# Reading a nanobody interface on a bacterial HD domain protein

The starting design is a 120-residue nanobody that sits across a helical surface and neighboring loops of a bacterial HD domain-containing protein.

Target sequence: MNRKQAYELLIKYLYNKNLLKHSLAAEASMKTIYKHLHGEDLNEIEQEKWGIAGLLHDIDYQLAQETNQLDKHGLLIFEKEPGVIPEDIAHAIRTHNFENTKETPVTDIAWAIACADQLTGFIVAAALVHPDKKLEPLTSEFIKNRMKEKSFAKGANRESILLCEEKLGIPLNTFIELILSSMKSISNQLEL

Starting nanobody: QVQLVESGGGLVQPGGSLRLSCAASGFTFSSYYVSWVRQAPGEGFEWVSSIDTDGDTDDGDSAKGRFTTSRDDAKNTLYLQMSNLQPEDTGVYYCATINDDGPWSFYASWGQGTQVTVSS

Predicted structure:
């Protein structure tokens, strides 16, 4: 599956503009995480696969919401499109919602999206509190300080974000810098 | 519906003090992070301070040592006690909170602001 095929599949199921922007933010974040973990030895085909996992991770969210099946989010796409999504990407999709699907990540790609998904949402919340409602003025220090505030952005799971240290070997400050810079690089597409 | 109304602004001389209030309604104020932001004439917005549900505060560089943020959950009111005010503190002061309606559905609610003018 290449990126063009993945995007065509995405827009077949996901047409809410905010969910599309979230998918783009996750794609950019996953590619940046891959580059960080592999440095000079990066494989462009593998990096694209990490991006596609981010792009598709919420593909069935709108269907699940519209059909009152949010408990099956991360599973419904495989009922609708059997055999279309490669298994390593499919595992990442099923496990990004592991508190509900009961399937635990066992790969770096799956852990990366499980952590990054929550932080992308948290950063959007931080941008909305910042006076300009833009990503540009945000710093990793501002984001980190908001994470200490238990009532800020309650819908973003801090415990999932913090697994970046244990599961990915990436210090929290570095992880925040990676995701924030990724989102800034596509700020026009996010309209932030 | 969420409503935030700032008051207590006015004209004050350099070195003076003001106490701003933000009256909140339409949500469970005691369960929410709230913040103060300001906008100087011709400038962008500046985050001033925030206060968590347990009363813990975080202050921007301009507020440290001069401004005190507090909340009275029984009255659904946020306060900003400002002291040693200087002309650069002139601007419109807003209170804000963050809510969500689901994934990537975070949104801010803002008041209309109260004018603070520091001038001799």
């Amino acid at each position: 599956m290449n990126r063009k095929q993945a995007y065509e599949l995405l827009i077949k199921y996901l047409y809410n503009k905010n969910l599309l922007k979230h998918s783009l933010a996750a794609e950019a974040s996953m590619k940046t995480i891959y580059k960080h973990l592999h440095g000079e030895d990066l494989n462009e085909i593998e990096q694209e696969k990490w991006g596609i996992a981010g792009l598709l991770h919420d593909i069935d969210y709108q269907l699940a919401q519209e059909t009152n099946q949010l408990d099956k989010h991360g599973l419904l796409i495989f009922e609708k499109e059997p055999g279309v999504i490669p298994e390593d990407i499919a595992h990442a999709i099923r496990t990004h919602n592991f508190e509900n699907t009961k399937e635990t990540p066992v790969t770096d790609i799956a852990w990366a999206i499980a952590c990054a998904d929550q932080l992308t949402g948290f950063i959007v919340a931080a941008a909305l509190v910042h006076p300009d409602k833009k990503l540009e003025p945000l710093t990793s220090e501002f984001i980190k300080n908001r994470m200490k505030e238990k009532s800020f952005a309650k819908g973003a799971n801090r415990e999932s974000i913090l697994l970046c240290e244990e599961k990915l070997g990436i210090p929290l400050n570095t992880f925040i810098e990676l995701i924030l810079s990724s989102m800034k690089s596509i700020s026009n597409q996010l309209e932030l | 519906q969420v409503q935030l109304v700032e008051s207590g602004g006015g004209l004050v001389q350099p070195g003076g003090s003001l106490r701003l209030s933000c009256a909140a309604s339409g949500f469970t104020f005691s369960s929410y992070y709230v913040s103060w932001v300001r906008q100087a004439p011709g400038e962008g917005f500046e985050w001033v301070s925030s206060i968590d549900t347990d009363g813990d505060t975080d202050d921007g560089d301009s507020a440290k040592g001069r401004f005190t943020t507090s909340r009275d959950d029984a009255k659904n009111t946020l306060y900003l006690q400002m002291s040693n005010l200087q002309p650069e503190d002139t601007g419109v002061y807003y209170c804000a909170t963050i809510n969500d309606d689901g994934p990537w559905s975070f949104y801010a609610s803002w008041g209309q602001g109260t004018q603070v003018t520091v001038s001799s």

Residues are numbered sequentially along each chain, without an antibody numbering scheme. The nanobody's CDR1 and CDR2 meet target R146 and the loop from E149 to S151. CDR3 lies against the helices around target H22 and A125, while framework residues cover target P131 and F142. All structures and outcomes here are computed predictions, with no assay behind them.

## 1. What does I98L do in CDR3?

I98L ranks about level with the starting design, which remains the baseline. Isoleucine touches target L128, V129 and F152; leucine keeps the last two and trades L128 for A153. This hydrophobic patch seems to accept either shape.

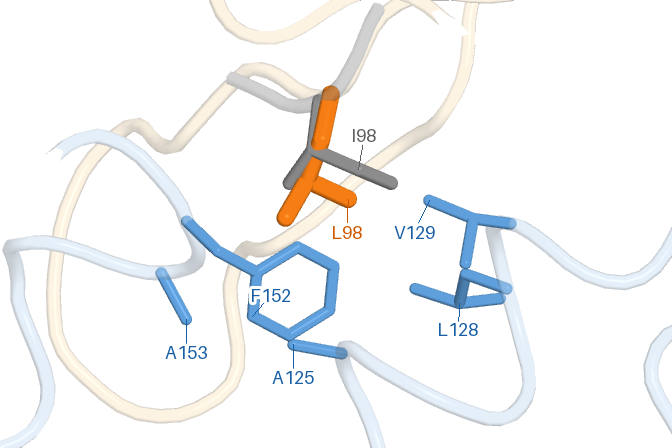
I98L beside target A125, L128, V129, F152 and A153, with the old side chain gray, the new one orange and target residues blue. Throughout, dashed lines are the polar contacts of just the one model drawn; the discussion ignores those that don't recur across predictions.

## 2. How does S50A fare in CDR2?

Predicted affinity is essentially unchanged with S50A, and the baseline stays. Serine hydrogen-bonds to target E149, which alanine only grazes, so that bond appears dispensable.

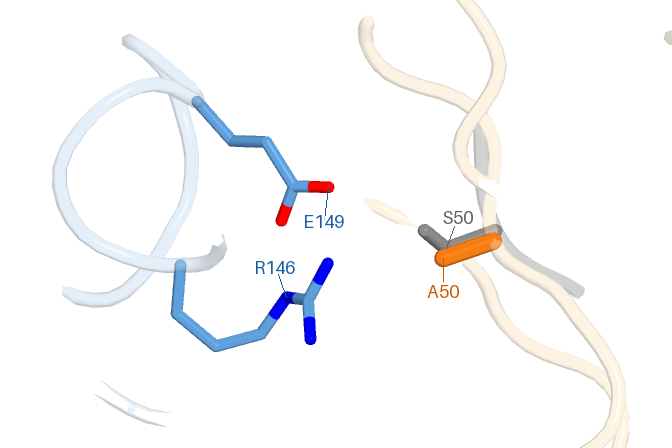
S50A with target R146 and E149.

## 3. What comes of D54Y + I98A + P103V?

D54Y + I98A + P103V brings a large predicted loss. In the baseline, D54 forms a salt bridge with target K150, I98 fills the hydrophobic patch and P103 rests on target Y61. The variant has no reliable pose. Lost charge pairing, lost bulk or a looser loop could each contribute.

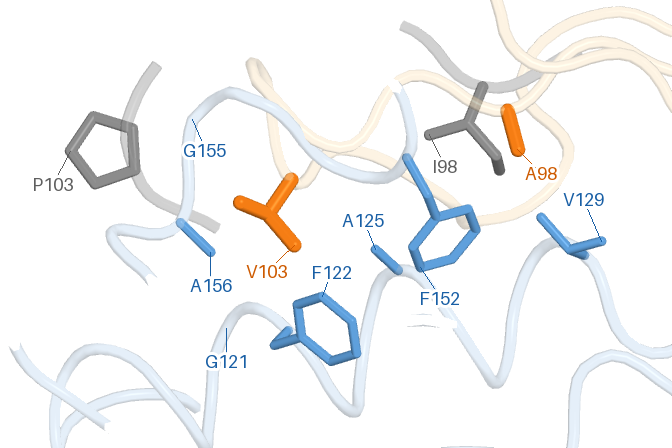
P103V and I98A laid onto the earlier pose, near target A125, V129, F152 and G155.

## 4. What about D52N?

D52N ranks far lower. Aspartate hydrogen-bonds to target S151 and to the backbone of K150 and S151, whereas the asparagine variant cannot be placed with confidence. The side chains are similar in size, suggesting that this loop needs the charged carboxylate, with both oxygens able to accept hydrogen bonds.

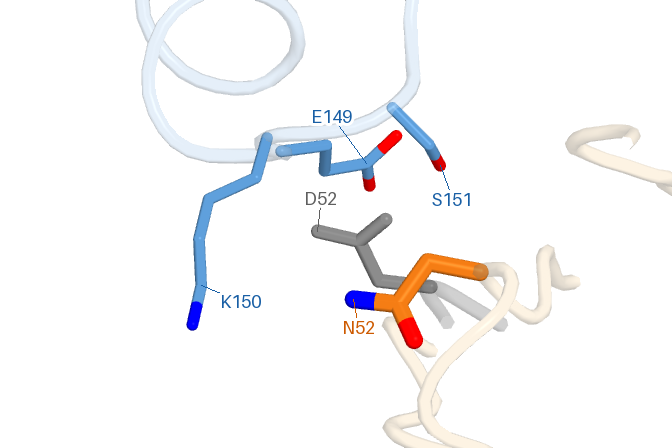
D52N with target E149, K150 and S151.

## 5. How does A108G compare?

A108G is expected to reduce affinity. Alanine's methyl group sits against target L128, and with glycine the pose becomes uncertain. Removing that methyl may cost packing and also make CDR3 floppier.

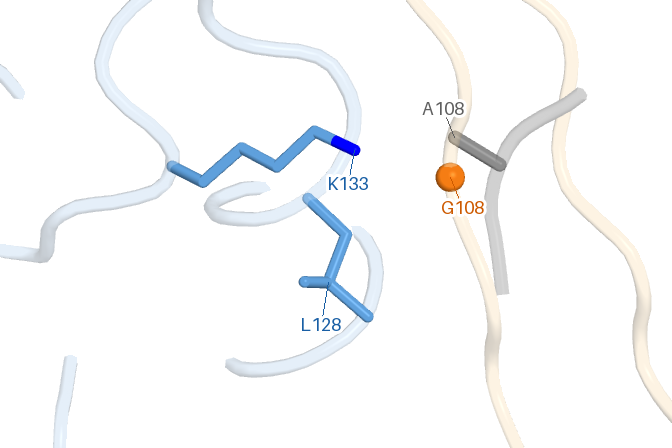
A108G with target L128 and K133.

## 6. Where does Y33V + D52S + I98N + W104N land?

Y33V + D52S + I98N + W104N lands far below the baseline, without a dependable pose. It removes the Y33 ring from beside target F152, the D52 carboxylate, the hydrophobic side chain at 98 and the W104 ring near target H22 and V124. Variant 4 makes the D52 swap a suspect, but none is isolated here.

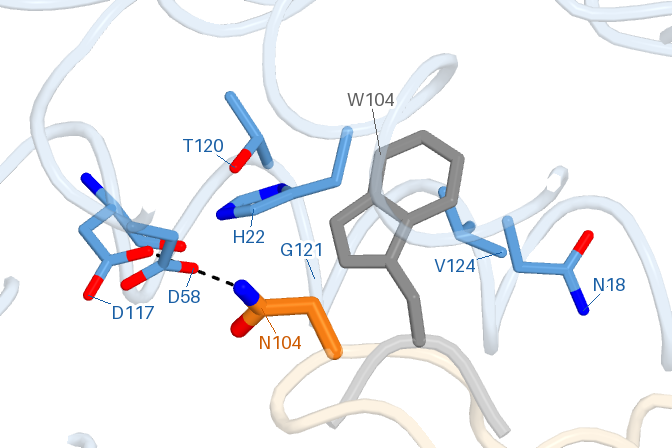
W104N among target H22, T120, G121 and V124.

## 7. What happens with D58E + W104N + F106S?

Predicted affinity is much lower with D58E + W104N + F106S, and no trustworthy pose emerges. Nanobody D58 originally pairs with target R146, while W104 and F106 cover the helical surface around target V124 and A125. Small polar residues probably cover it poorly, though the longer acid could also matter.

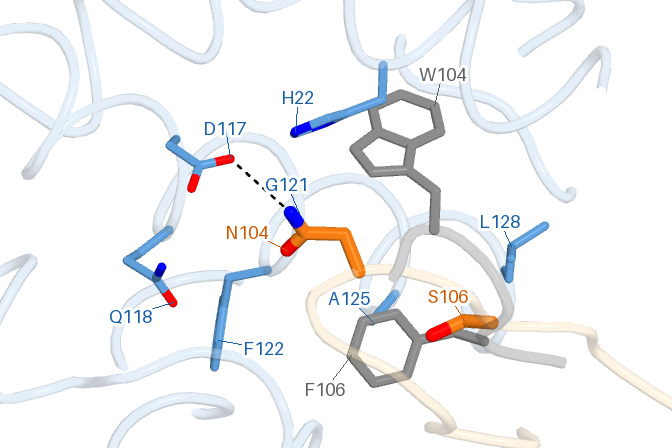
W104N and F106S near target H22, G121, A125 and L128.

## 8. What does S50Y change?

S50Y ranks lower. Serine's bond to target E149 gives way to an unsettled pose. Since alanine is tolerated here, crowding by the ring is a likelier cause than the missing bond.

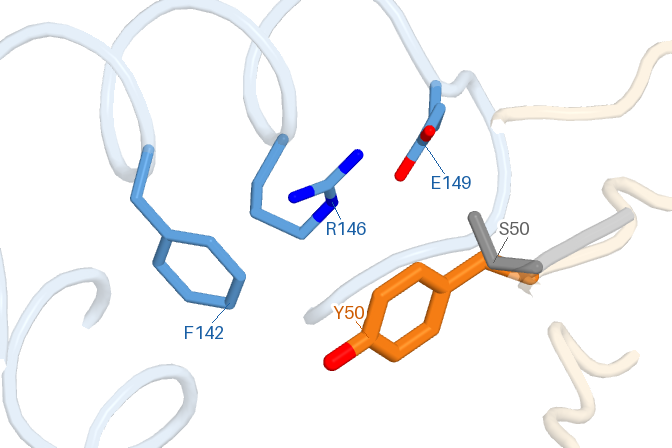
S50Y with target F142, R146 and E149.

## 9. How does S50N + D54F + D100S + P103L turn out?

S50N + D54F + D100S + P103L is expected to reduce affinity sharply. In the baseline, S50 bonds to target E149, D54 pairs with K150, D100 skims G155 and P103 meets Y61. The variant's placement is unclear. Like variant 3, it replaces both D54 and P103, so their effects cannot be separated.

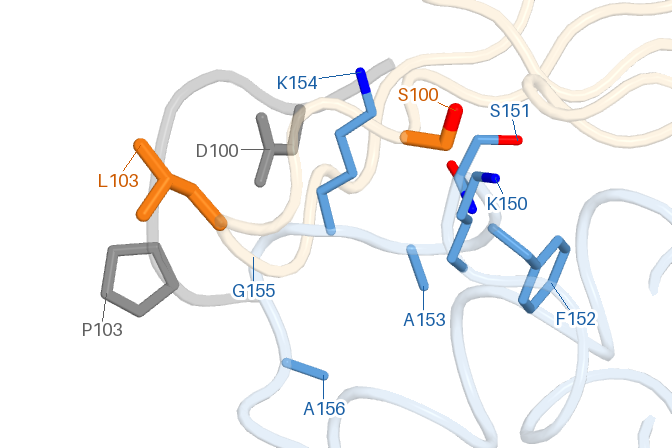
P103L and D100S laid onto the earlier pose, beside the target stretch from K150 to A156.

## 10. What follows from T53D?

T53D is a predicted gain and becomes the baseline. Threonine only brushes target K150 and S151; aspartate settles against S151 and adds a backbone hydrogen bond to it. Nanobody Y33 also gains packing on target R146, and I98 on A125. The swap may help by seating CDR2 more snugly.

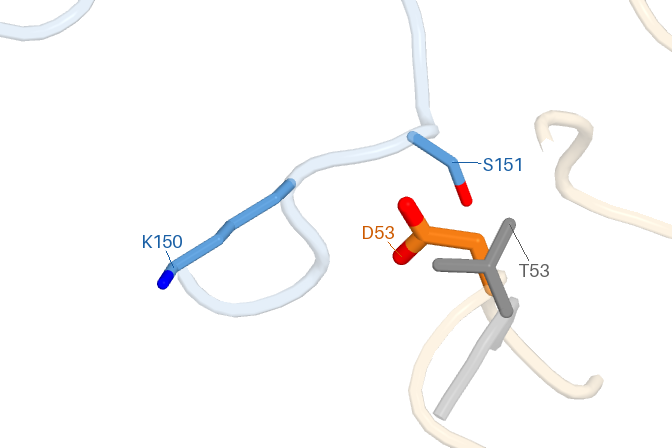
T53D with target K150 and S151.

## 11. What is the effect of S31D + Y33W + S105N?

S31D + Y33W + S105N ranks higher, and all three swaps carry forward. Position 31 keeps its backbone bond to target K154, and N105 makes only glancing contact with target N18. W33 retains tyrosine's contacts, reaches target V129 and hydrogen-bonds to E149. The larger ring is a plausible contributor, though it is not tested alone.

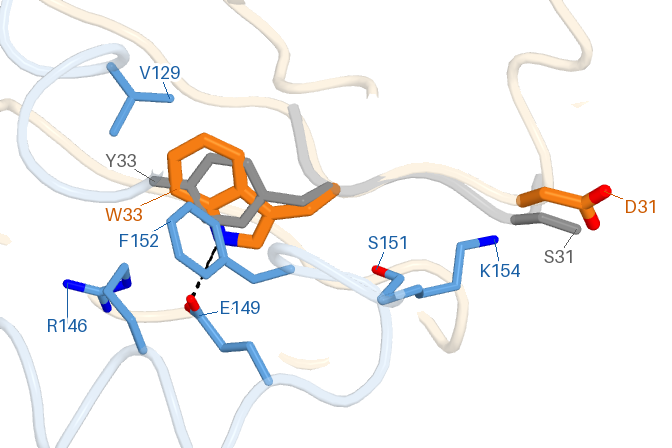
Y33W and S31D with target V129, R146, E149, S151, F152 and K154.

## 12. How does I98L behave on this baseline?

I98L makes no appreciable difference to predicted affinity and is not kept. Leucine again exchanges target L128 for A153, while holding A125, V129 and F152.

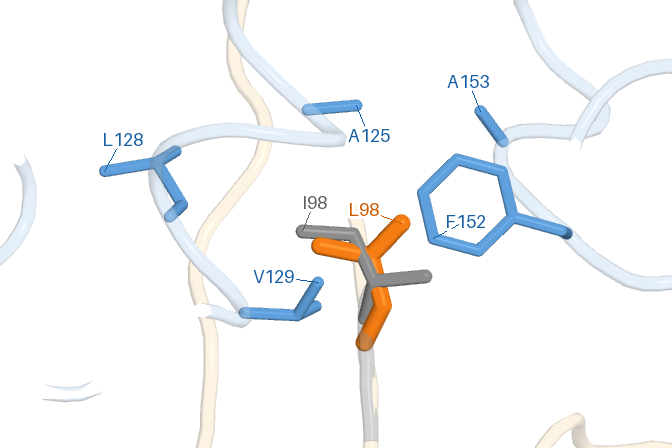
I98L with target A125, L128, V129, F152 and A153.

## 13. What does V34M + I98L + W104H + F106Y bring?

V34M + I98L + W104H + F106Y is expected to enhance affinity and takes over as the baseline. Position 34 has no steady target contact before or after, and L98 packs as in variant 12.

H104 gives up tryptophan's hydrogen bond to target H22 and its contacts around V124. It instead nestles among target L19, H22 and Y61 and hydrogen-bonds to the target's D58. Y106 keeps its ring on target G121, A125 and A153 and adds a bond to the A156 backbone. Nanobody S50 also gains a bond to target R146. Rings with polar groups seem to suit this region, but the credit belongs to the set.

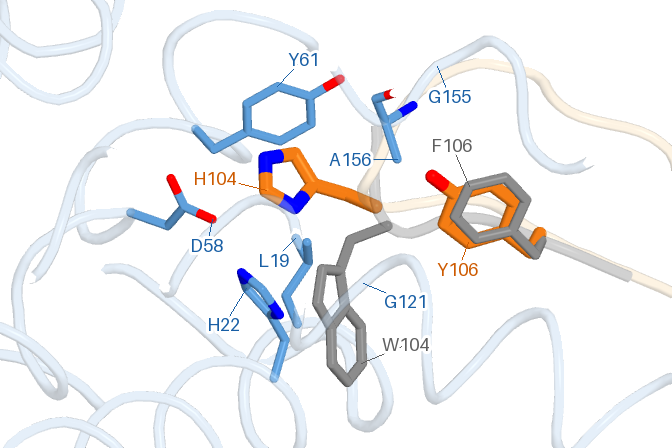
W104H and F106Y with target L19, H22, D58, Y61, G121 and A156.

## 14. Where does Y32W + D53N + D100L + G102R rank?

Y32W + D53N + D100L + G102R ranks lower than the baseline. N53 preserves the contacts with target S151, while positions 32 and 102 stay marginal. D100 now hydrogen-bonds to the backbone of target K154 and G155, which leucine's side chain cannot do. Nanobody H104 also loses its bond to target D58. These missing bonds may explain the drop, though no swap is isolated.

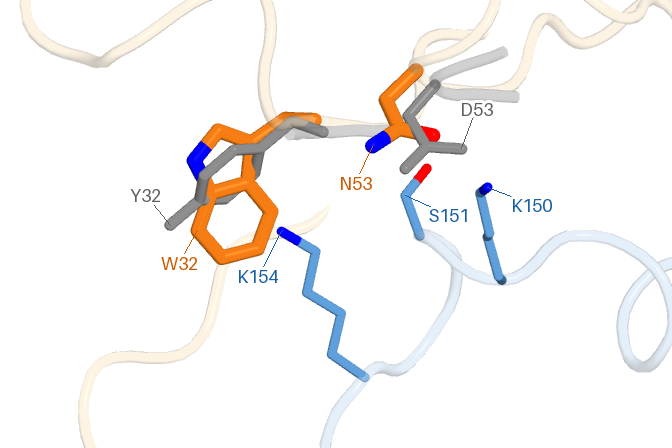
D53N and Y32W with target K150, S151 and K154.

## 15. What does G102E do?

G102E gives a large predicted loss. Glycine lightly touches target G155, and glutamate finds no lasting partner. Elsewhere, the backbone bonds from nanobody D31 to target K154 and from W33 to S151 disappear, and W47 leaves target F142, although some new contacts form. Local contacts do not explain this; glycine may permit a CDR3 shape that the whole pose depends on.

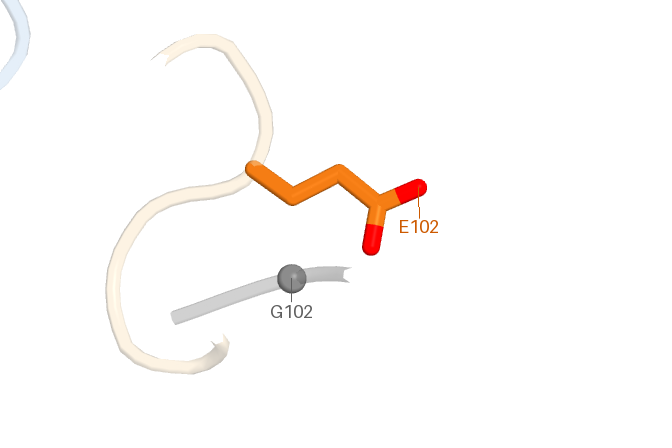
G102E, with the old binder laid onto the new pose and no target residue close enough to draw.

## 16. And D31E?

With D31E, predicted affinity holds steady, and the baseline stays. Both acids make the same backbone hydrogen bond to target K154, so side-chain length seems to matter little.

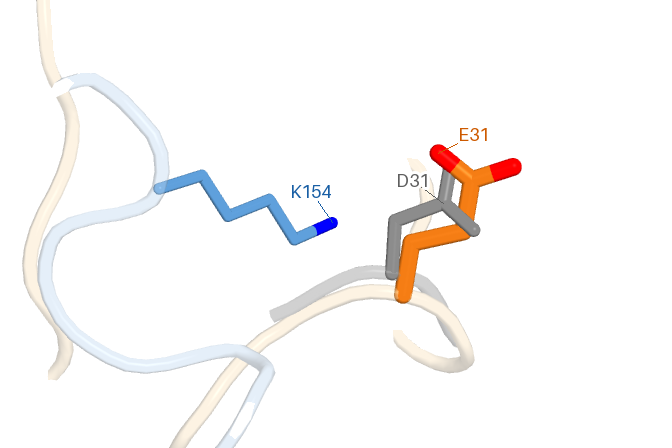
D31E with target K154.

## What this target wants

The best design is variant 13, carrying S31D + Y33W + V34M + T53D + I98L + W104H + S105N + F106Y. It ranks far higher than the start, with a moderately confident predicted interface.

Final nanobody: QVQLVESGGGLVQPGGSLRLSCAASGFTFSDYWMSWVRQAPGEGFEWVSSIDDDGDTDDGDSAKGRFTTSRDDAKNTLYLQMSNLQPEDTGVYYCATLNDDGPHNYYASWGQGTQVTVSS

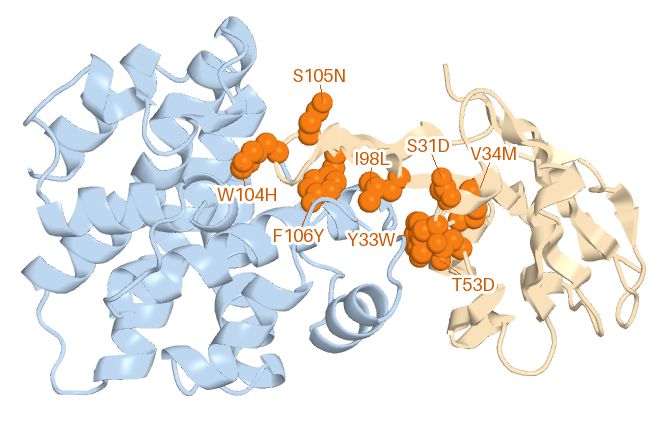
The final complex, with the target pale blue, the nanobody pale orange and side chains that differ from the start as orange spheres.

Along the target loop from E149 to G155, the predictions favor hydrogen-bonding partners: aspartate at nanobody 52 and 53, each supported by a single swap, and probably at 100. Around target V129 and F152, they favor a large aromatic at nanobody 33 and isoleucine or leucine at 98. Histidine at 104 and tyrosine at 106 combine packing with polar bonds, though the support for 33, 104 and 106 comes from combined swaps.

The predictions also favor keeping nanobody 50 small, glycine at 102 and alanine at 108. They argue against neutralizing D52 and, less directly, against replacing D54 and P103 together or trading the interface's aromatic rings for small side chains.